Engineer: What is the target?

Analyst: A putative uroporphyrin-III C-methyltransferase from Lactobacillales, possibly just one domain. The site spans loops and helices, mixing exposed tryptophans with charged side chains. All structures here, and all verdicts on whether binding rises, falls or holds, are computed rather than measured.

Engineer: The target sequence is: MTKIKLVRIYEHEQPAGYRILVDRLWPRGKSKKDANLDEWVKEIGPSTELRKWFNHDDTKYPEFRQKYIAELEHNPVTVSFVTRVKDELAKQDVLFLYGAKNKEHNQAVVLKEYVEQRL

Our first working design is a nanobody, numbered sequentially along its chain: QVQLQESGGGLVQAGGSLRLSCAASGSIRPIEEAGWYRQAPGKQRELVAHSDSDGDTDYADSVKGRFTISRDNAKNTVYLQMNSLKPEDTAVYYCNAIIRARGSFAQDYWGQGTQVTVSS

In silico complex, binder last:
């Protein structure tokens, strides 16, 4: 059974699967070749305003989660993104690639939960 | 077919100014991220200035306060304003851009470079 996996793009070992970057910004220091993405769907990431407000502050994560979910619910690309992930899960694992250092409290965690509830 | 085309290089006296331009021809899609790099003879290519898709900028320490990266999204063009030029700024300057192709497929593009020569 295929799964959605969260993968930090800077990890030395990268599992196999369909590679979607879900950060709004391009990962610093990565060429296209090094990033080896199948897609960059920057529009699914949190808004610039929300990202800067959160600023990787773990104490803000519960509020960040609620605000990002609200953004996803009003984001015009959300439906097509979910559909894209569904279609690809019929073939292989889908990797949500992200750059944040905190592997437990980042936007990709929220996005994975959101998408899984709608599969 | 997307191509980056630099212009505005040349010979200038120390203390002078130049404005480099980099136009993305053949693309109907916006530049997502852009940067200027330079390479002097016998040295590695180094980042000079970067502009991300939020409009935030970042500069090499050697050029802070003297160089400014900017964009004109309507023209798909990136600029580098270079003031107070020094002989050590002499290099070939390259434009780099990240542009998403059809289906959200990211591509990076490089210009062929423009020579900047600063004489004392």
């Amino acid at each position: 059974m295929t799964k959605i996996k969260l993968v930090r793009i800077y990890e030395h070992e990268q599992p196999a699967g369909y590679r979607i970057l879900v950060d709004r910004l391009w990962p610093r220091g990565k060429s296209k070749k090094d990033a080896n993405l199948d897609e960059w769907v920057k529009e699914i990431g949190p808004s610039t305003e929300l990202r800067k407000w959160f600023n990787h502050d773990d104490t803000k994560y519960p509020e960040f989660r609620q605000k990002y979910i609200a953004e996803l619910e009003h984001n015009p690309v959300t439906v097509s993104f979910v559909t894209r992930v569904k279609d690809e899960l019929a073939k292989q694992d889908v990797l949500f690639l992200y750059g944040a250092k905190n592997k437990e409290h980042n936007q990709a965690v929220v996005l994975k939960e959101y998408v899984e509830q709608r599969l | 077919q997307v191509q980056l085309q630099e212009s505005g290089g040349g010979l200038v006296q120390a203390g002078g100014s130049l404005r480099l331009s980099c136009a993305a021809s053949g693309s109907i899609r916006p530049i997502e991220e852009a940067g200027w790099y330079r390479q002097a003879p016998g040295k590695q290519r180094e980042l000079v200035a970067h502009s991300d898709s939020d409009g935030d900028t970042d500069y090499a320490d050697s050029v802070k306060g003297r160089f400014t990266i900017s964009r004109d999204n309507a023209k798909n063009t990136v600029y580098l304003q270079m003031n107070s030029l020094k002989p050590e700024d002499t290099a070939v300057y390259y434009c780099n851009a990240i542009i998403r192709a059809r289906g959200s497929f990211a591509q990076d593009y490089w210009g062929q470079g423009t020579q900047v020569t600063v004489s004392s």

Where does I98N+F105L fall: stronger binder, weaker binder or no change?

Analyst: A much weaker binder, by prediction. In CDR3, Ile98 rests against the target's Trp26 and Trp40, and Phe105 against its Lys32. The candidate has no reliable pose. Putting a polar amide beside those rings may be costly, but either mutation could be responsible.

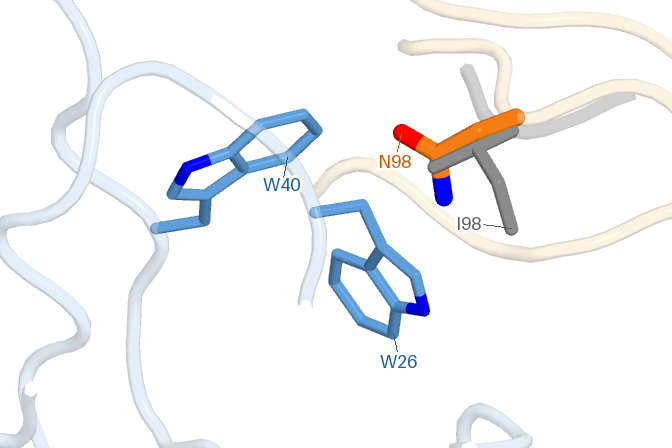
I98N overlaid on the earlier pose near Trp26 and Trp40, with the old side chain gray, the new one orange and target residues blue. Throughout, dashed lines are the polar contacts of just the one model drawn; the text counts only contacts that most of the models share.

Engineer: What does R100P do to the strength of the complex?

Analyst: It is predicted to weaken it greatly. Arg100 in CDR3 hydrogen-bonds to the target's Trp40 backbone, lies against Trp40 and Lys42, and forms a salt bridge with Glu43. Proline offers neither the reach nor the charge, and no convincing complex emerges.

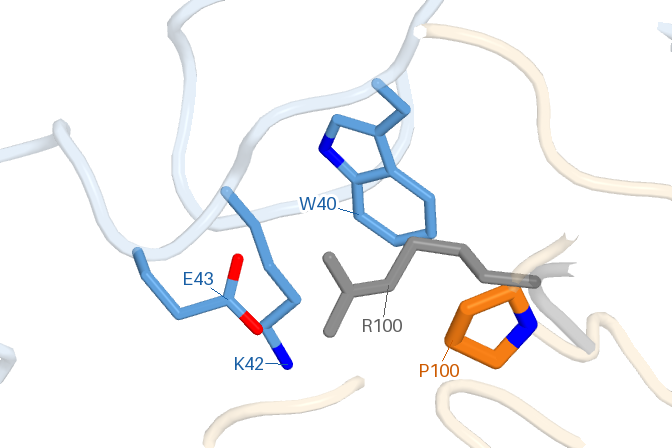
R100P overlaid on the earlier pose, with the target's Trp40, Lys42 and Glu43.

Engineer: Would you expect E33D+A106P to destabilise the complex?

Analyst: Yes, severely, leaving the pose uncertain. Glu33 in CDR1 touches the target's Trp26 and hydrogen-bonds to its backbone, while Ala106 in CDR3 sits against both tryptophans. Aspartate shortens the reach and proline constrains the loop, but this candidate cannot separate their effects.

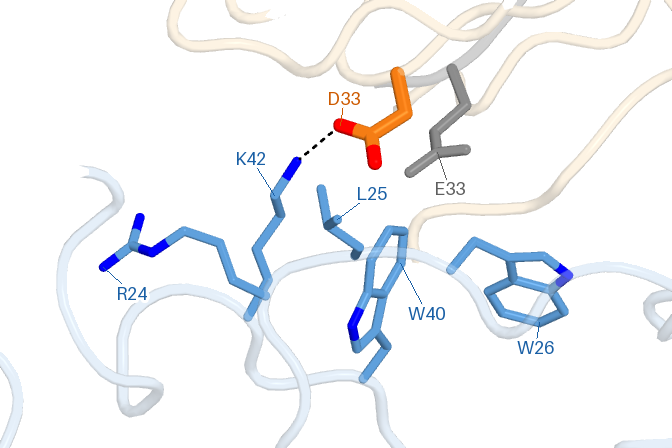
E33D near the target's Leu25, Trp26 and Trp40.

Engineer: Is S53R stronger, weaker or unchanged?

Analyst: Far weaker in the prediction, with no dependable pose. Ser53 in CDR2 only grazes the target's Arg24, Leu25 and Lys42. Arginine may be too bulky there, and brings positive charge near two basic residues.

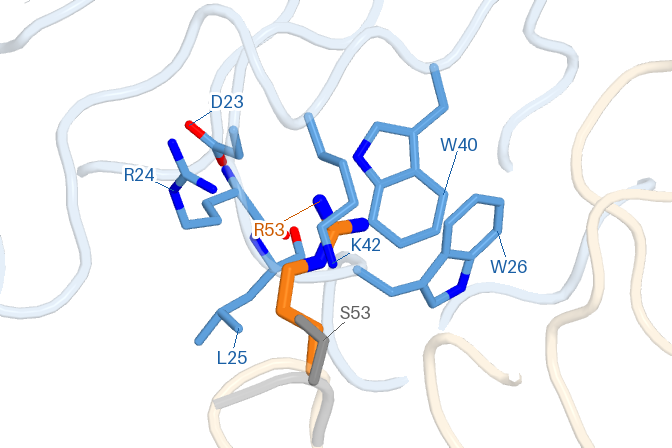
S53R overlaid on the earlier pose, with the target's Arg24, Leu25 and Lys42.

Engineer: How does I98G affect binding?

Analyst: Predicted binding falls sharply, and the placement becomes unreliable. Glycine removes the side chain that meets the target's Trp26 and Trp40. As the only mutation, it suggests this position needs hydrophobic bulk.

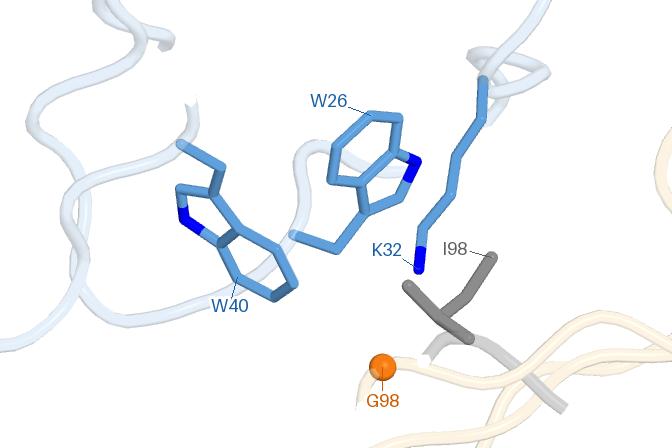
I98G with the target's Trp26 and Trp40.

Engineer: Should S53A+F105L destabilise the complex?

Analyst: Yes, a large loss is expected, with no clear pose. The binder loses the Ser53 hydroxyl and the Phe105 ring that lies against the target's Lys32. Both candidates containing F105L fare badly, but neither isolates it.

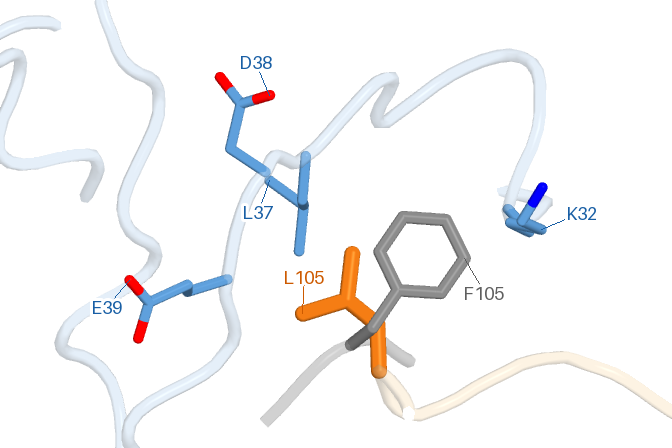
F105L overlaid on the earlier pose, with the target's Lys32 and Asp38.

Engineer: Which bin suits R100S: stronger, weaker or no change?

Analyst: Much weaker, as modelled, and without a trustworthy pose. Serine is too short to replace arginine's contacts with the target's Trp40, Lys42 and Glu43. It lacks proline's rigidity, so losing arginine itself probably explains both results here.

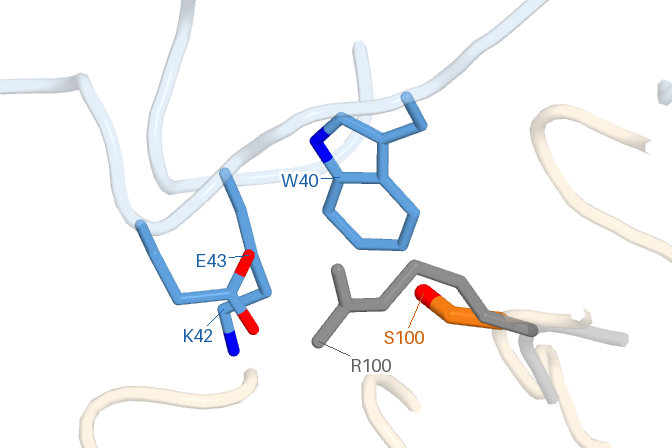
R100S overlaid on the earlier pose, with the target's Trp40, Lys42 and Glu43.

Engineer: What does R100S+D108E do to the complex?

Analyst: It is predicted to weaken it greatly, again leaving the pose unresolved. Asp108 in CDR3 only brushes the target's Ser31 and Lys32. R100S alone causes a similar collapse, so we learn only that glutamate cannot rescue it.

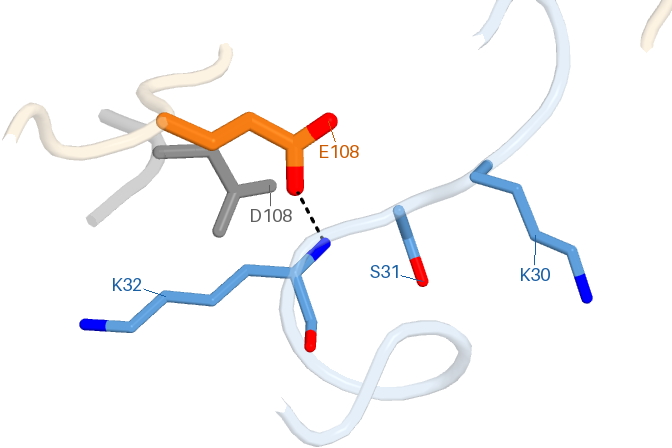
D108E near the target's Ser31 and Lys32.

Engineer: Would you expect E33D+S104V to be destabilising?

Analyst: No, the complex is likely much more stable, and this becomes the working design. Asp33 still touches the target's Trp26 but loses the hydrogen bond. Val104 in CDR3 keeps serine's contact with the target's Glu39 and its backbone-to-backbone hydrogen bond with Trp40. The binder's Asp58 gains packing against the target's Arg28, while Ala106 loses contact with Trp40.

Those shifts hardly explain so large a gain. Branched valine may favor an extended backbone suited to that pairing, though neither mutation can claim the credit. Since Asp33 is tolerated here, A106P becomes the likelier cause of the earlier loss.

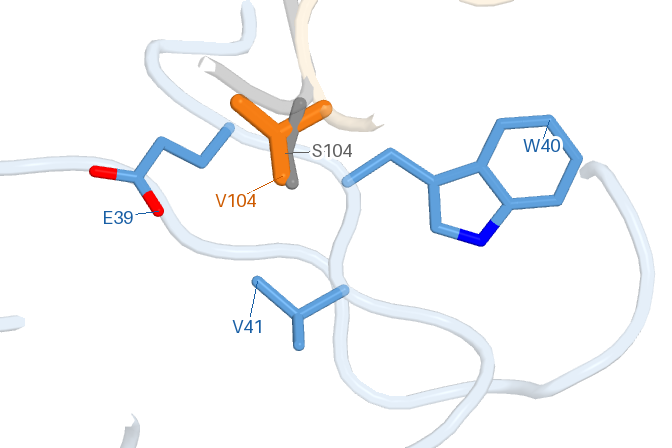
S104V with the target's Glu39, Trp40 and Val41.

Engineer: Does Q107D count as stronger, weaker or no change?

Analyst: No real change is predicted, so it is not kept. Gln107 in CDR3 scarcely reaches the target's Lys32, whereas aspartate lies against it and forms a salt bridge. The binder's Glu32 also gains contact with the target's Lys42. An exposed ion pair may only just repay the cost of displacing water.

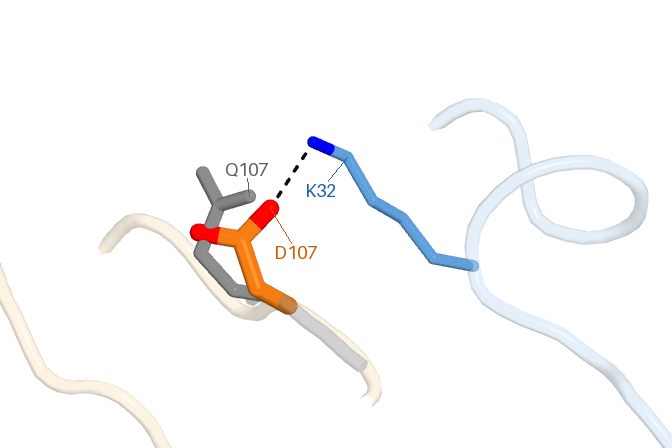
Q107D with the target's Lys32.

Engineer: What does D108E alone do to binding strength?

Analyst: It is predicted to strengthen it, and joins the working design. By now Asp108 touches the target's Lys32 and hydrogen-bonds to its backbone. Glutamate keeps both interactions and also reaches Ser31. Elsewhere, the binder's Glu32 gains packing with the target's Lys42, and Val104 with its Val41. The extra methylene plausibly allows a closer fit, in a design that retains Arg100.

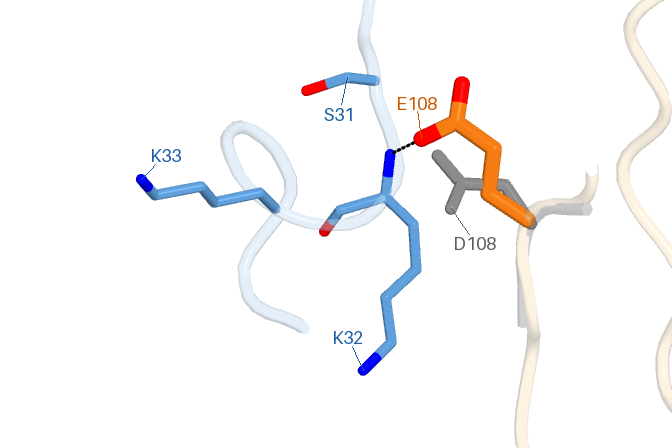
D108E with the target's Ser31 and Lys32.

Engineer: Is D54L likely to destabilise the complex?

Analyst: Yes, a large loss is predicted. Asp54 in CDR2 touches the target's Leu25, hydrogen-bonds to Thr48 and forms a salt bridge with Arg51. Leucine keeps only the Leu25 contact, and the binder's Val104 loses touch with the target's Val41. This spot appears to need the carboxylate's polar interactions.

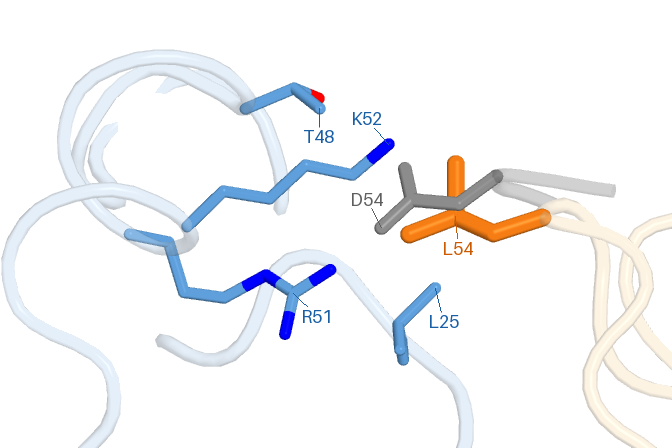
D54L with the target's Leu25, Thr48 and Arg51.

Engineer: Where does E32G+H50K belong: stronger, weaker or unchanged?

Analyst: It is modelled as far weaker, with no settled pose. Glu32 in CDR1 lies against the target's Trp40 and Lys42, pairing with the lysine's charge. His50 in CDR2 rests on the target's Arg28. Glycine removes a salt bridge and lysine puts like charges together, so either could be responsible.

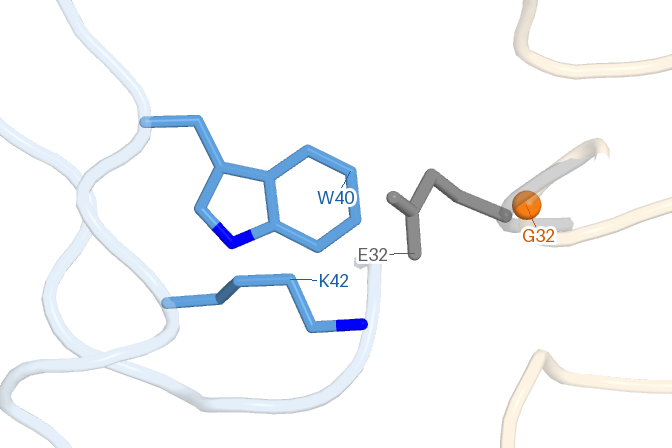
E32G overlaid on the earlier pose, with the target's Trp40 and Lys42.

Engineer: How does I98N alone affect the complex?

Analyst: It is predicted to weaken it greatly, leaving no credible pose. Ile98 now contacts just the target's Trp26, yet similarly sized asparagine cannot stand in. Together with glycine, this suggests that nonpolar character matters as well as size.

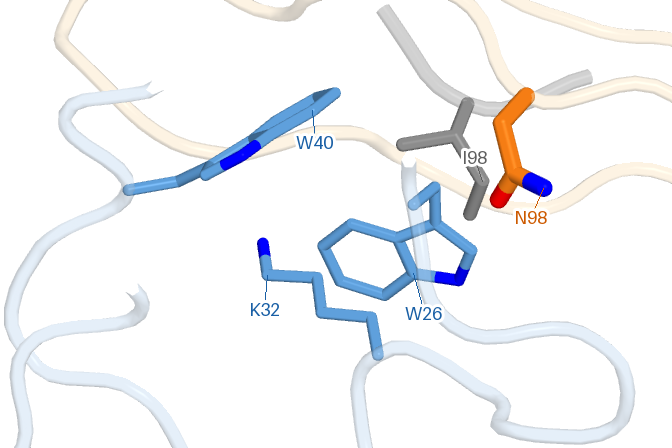
I98N with the target's Trp26 and Trp40.

Engineer: Would you expect S53Q+A106E to reduce stability?

Analyst: Yes, markedly, and the pose becomes doubtful. The binder's Ser53 has only glancing contacts, and Ala106 sits against the target's Trp26. Both replacements are larger, and glutamate puts a charge beside the ring. Crowding is plausible, but the effects cannot be separated.

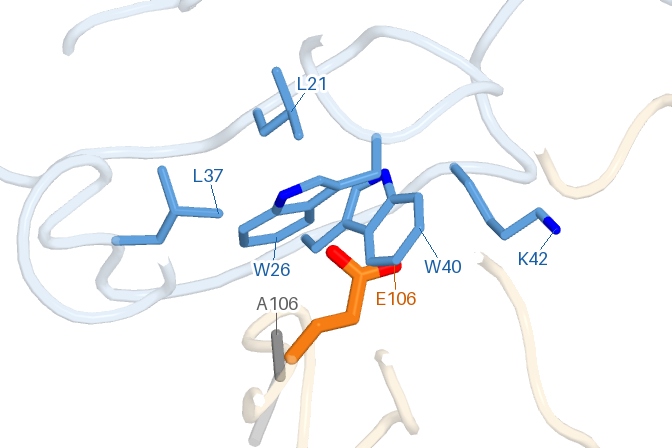
A106E overlaid on the earlier pose, with the target's Trp26 and Trp40.

Engineer: Is D56L+V104I a stronger binder, a weaker one or neither?

Analyst: Much weaker by prediction, with no secure placement. Leucine removes the salt bridge between Asp56 in CDR2 and the target's Lys52. Isoleucine adds bulk where Val104 meets the target's Glu39 and Val41. The lost charge is a reasonable suspect, but neither mutation is isolated.

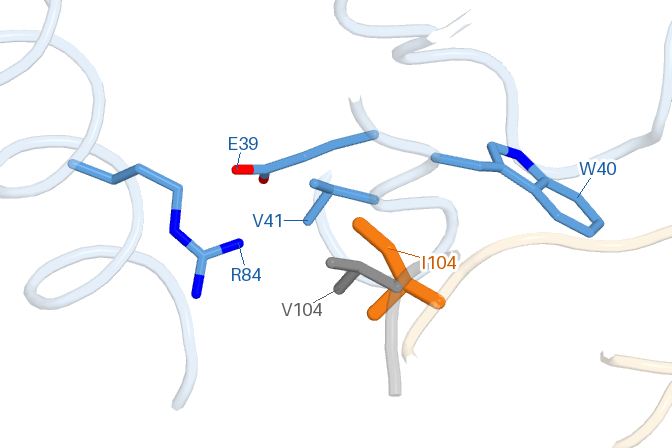
V104I with the target's Glu39, Trp40 and Val41.

Engineer: What does E32R+V104P do to binding strength?

Analyst: Predicted strength drops steeply, and no pose is convincing. Arginine replaces the binder's Glu32 salt bridge with a like charge facing the target's Lys42. Proline at binder position 104 lacks an amide hydrogen, which could disrupt backbone pairing with the target's Trp40. Either might suffice.

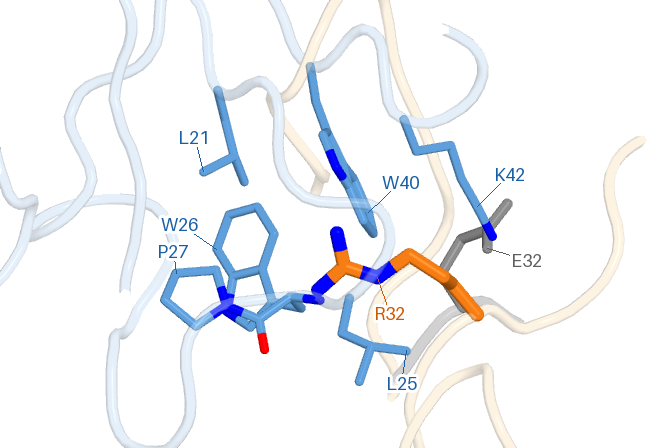
E32R overlaid on the earlier pose, with the target's Trp40 and Lys42.

Engineer: Which design comes out best overall?

Analyst: The one carrying E33D+S104V+D108E. It is predicted to bind far better than the start, with a confidently modelled interface.

Its sequence is: QVQLQESGGGLVQAGGSLRLSCAASGSIRPIEDAGWYRQAPGKQRELVAHSDSDGDTDYADSVKGRFTISRDNAKNTVYLQMNSLKPEDTAVYYCNAIIRARGVFAQEYWGQGTQVTVSS

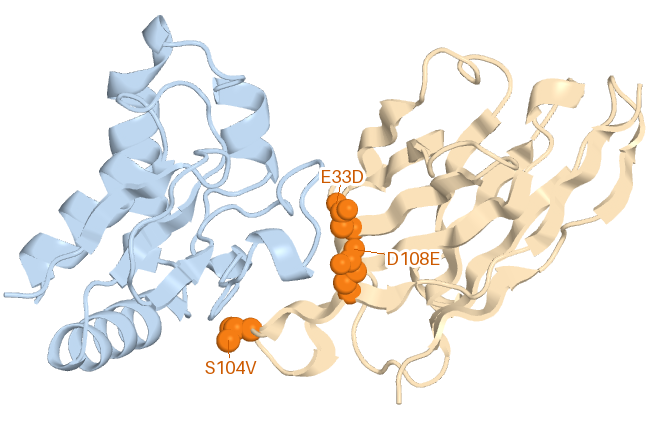
The final complex, with the target pale blue, the binder pale orange and side chains that differ from the start as orange spheres.

Engineer: What does this target want from a binder?

Analyst: The predictions favor nonpolar contact with its Trp26, supported by well-placed charges. Single mutations give the clearest evidence: keep hydrophobic Ile98 against Trp26, long, positive Arg100 reaching the target's Trp40 and Glu43, and acidic Asp54 facing its Thr48 and Arg51. Glutamate is preferred to aspartate at binder position 108, beside the target's Ser31 and Lys32.

Asp33 and Val104 are favored as a pair, with Val104 bonded to the target's Trp40 backbone. The binder's Glu32, Asp56 and Asp58 complement the target's Lys42, Lys52 and Arg28, though their separate contributions are unknown. The same caution applies to small Ala106 against the target's Trp26 and aromatic Phe105, now against its Asp38.

The predictions argue against shrinking Ile98 or making it polar, shortening Arg100, making Asp54 nonpolar, or putting arginine at binder position 53. Prolines at these CDR3 contacts look risky too, and an added salt bridge need not improve predicted binding.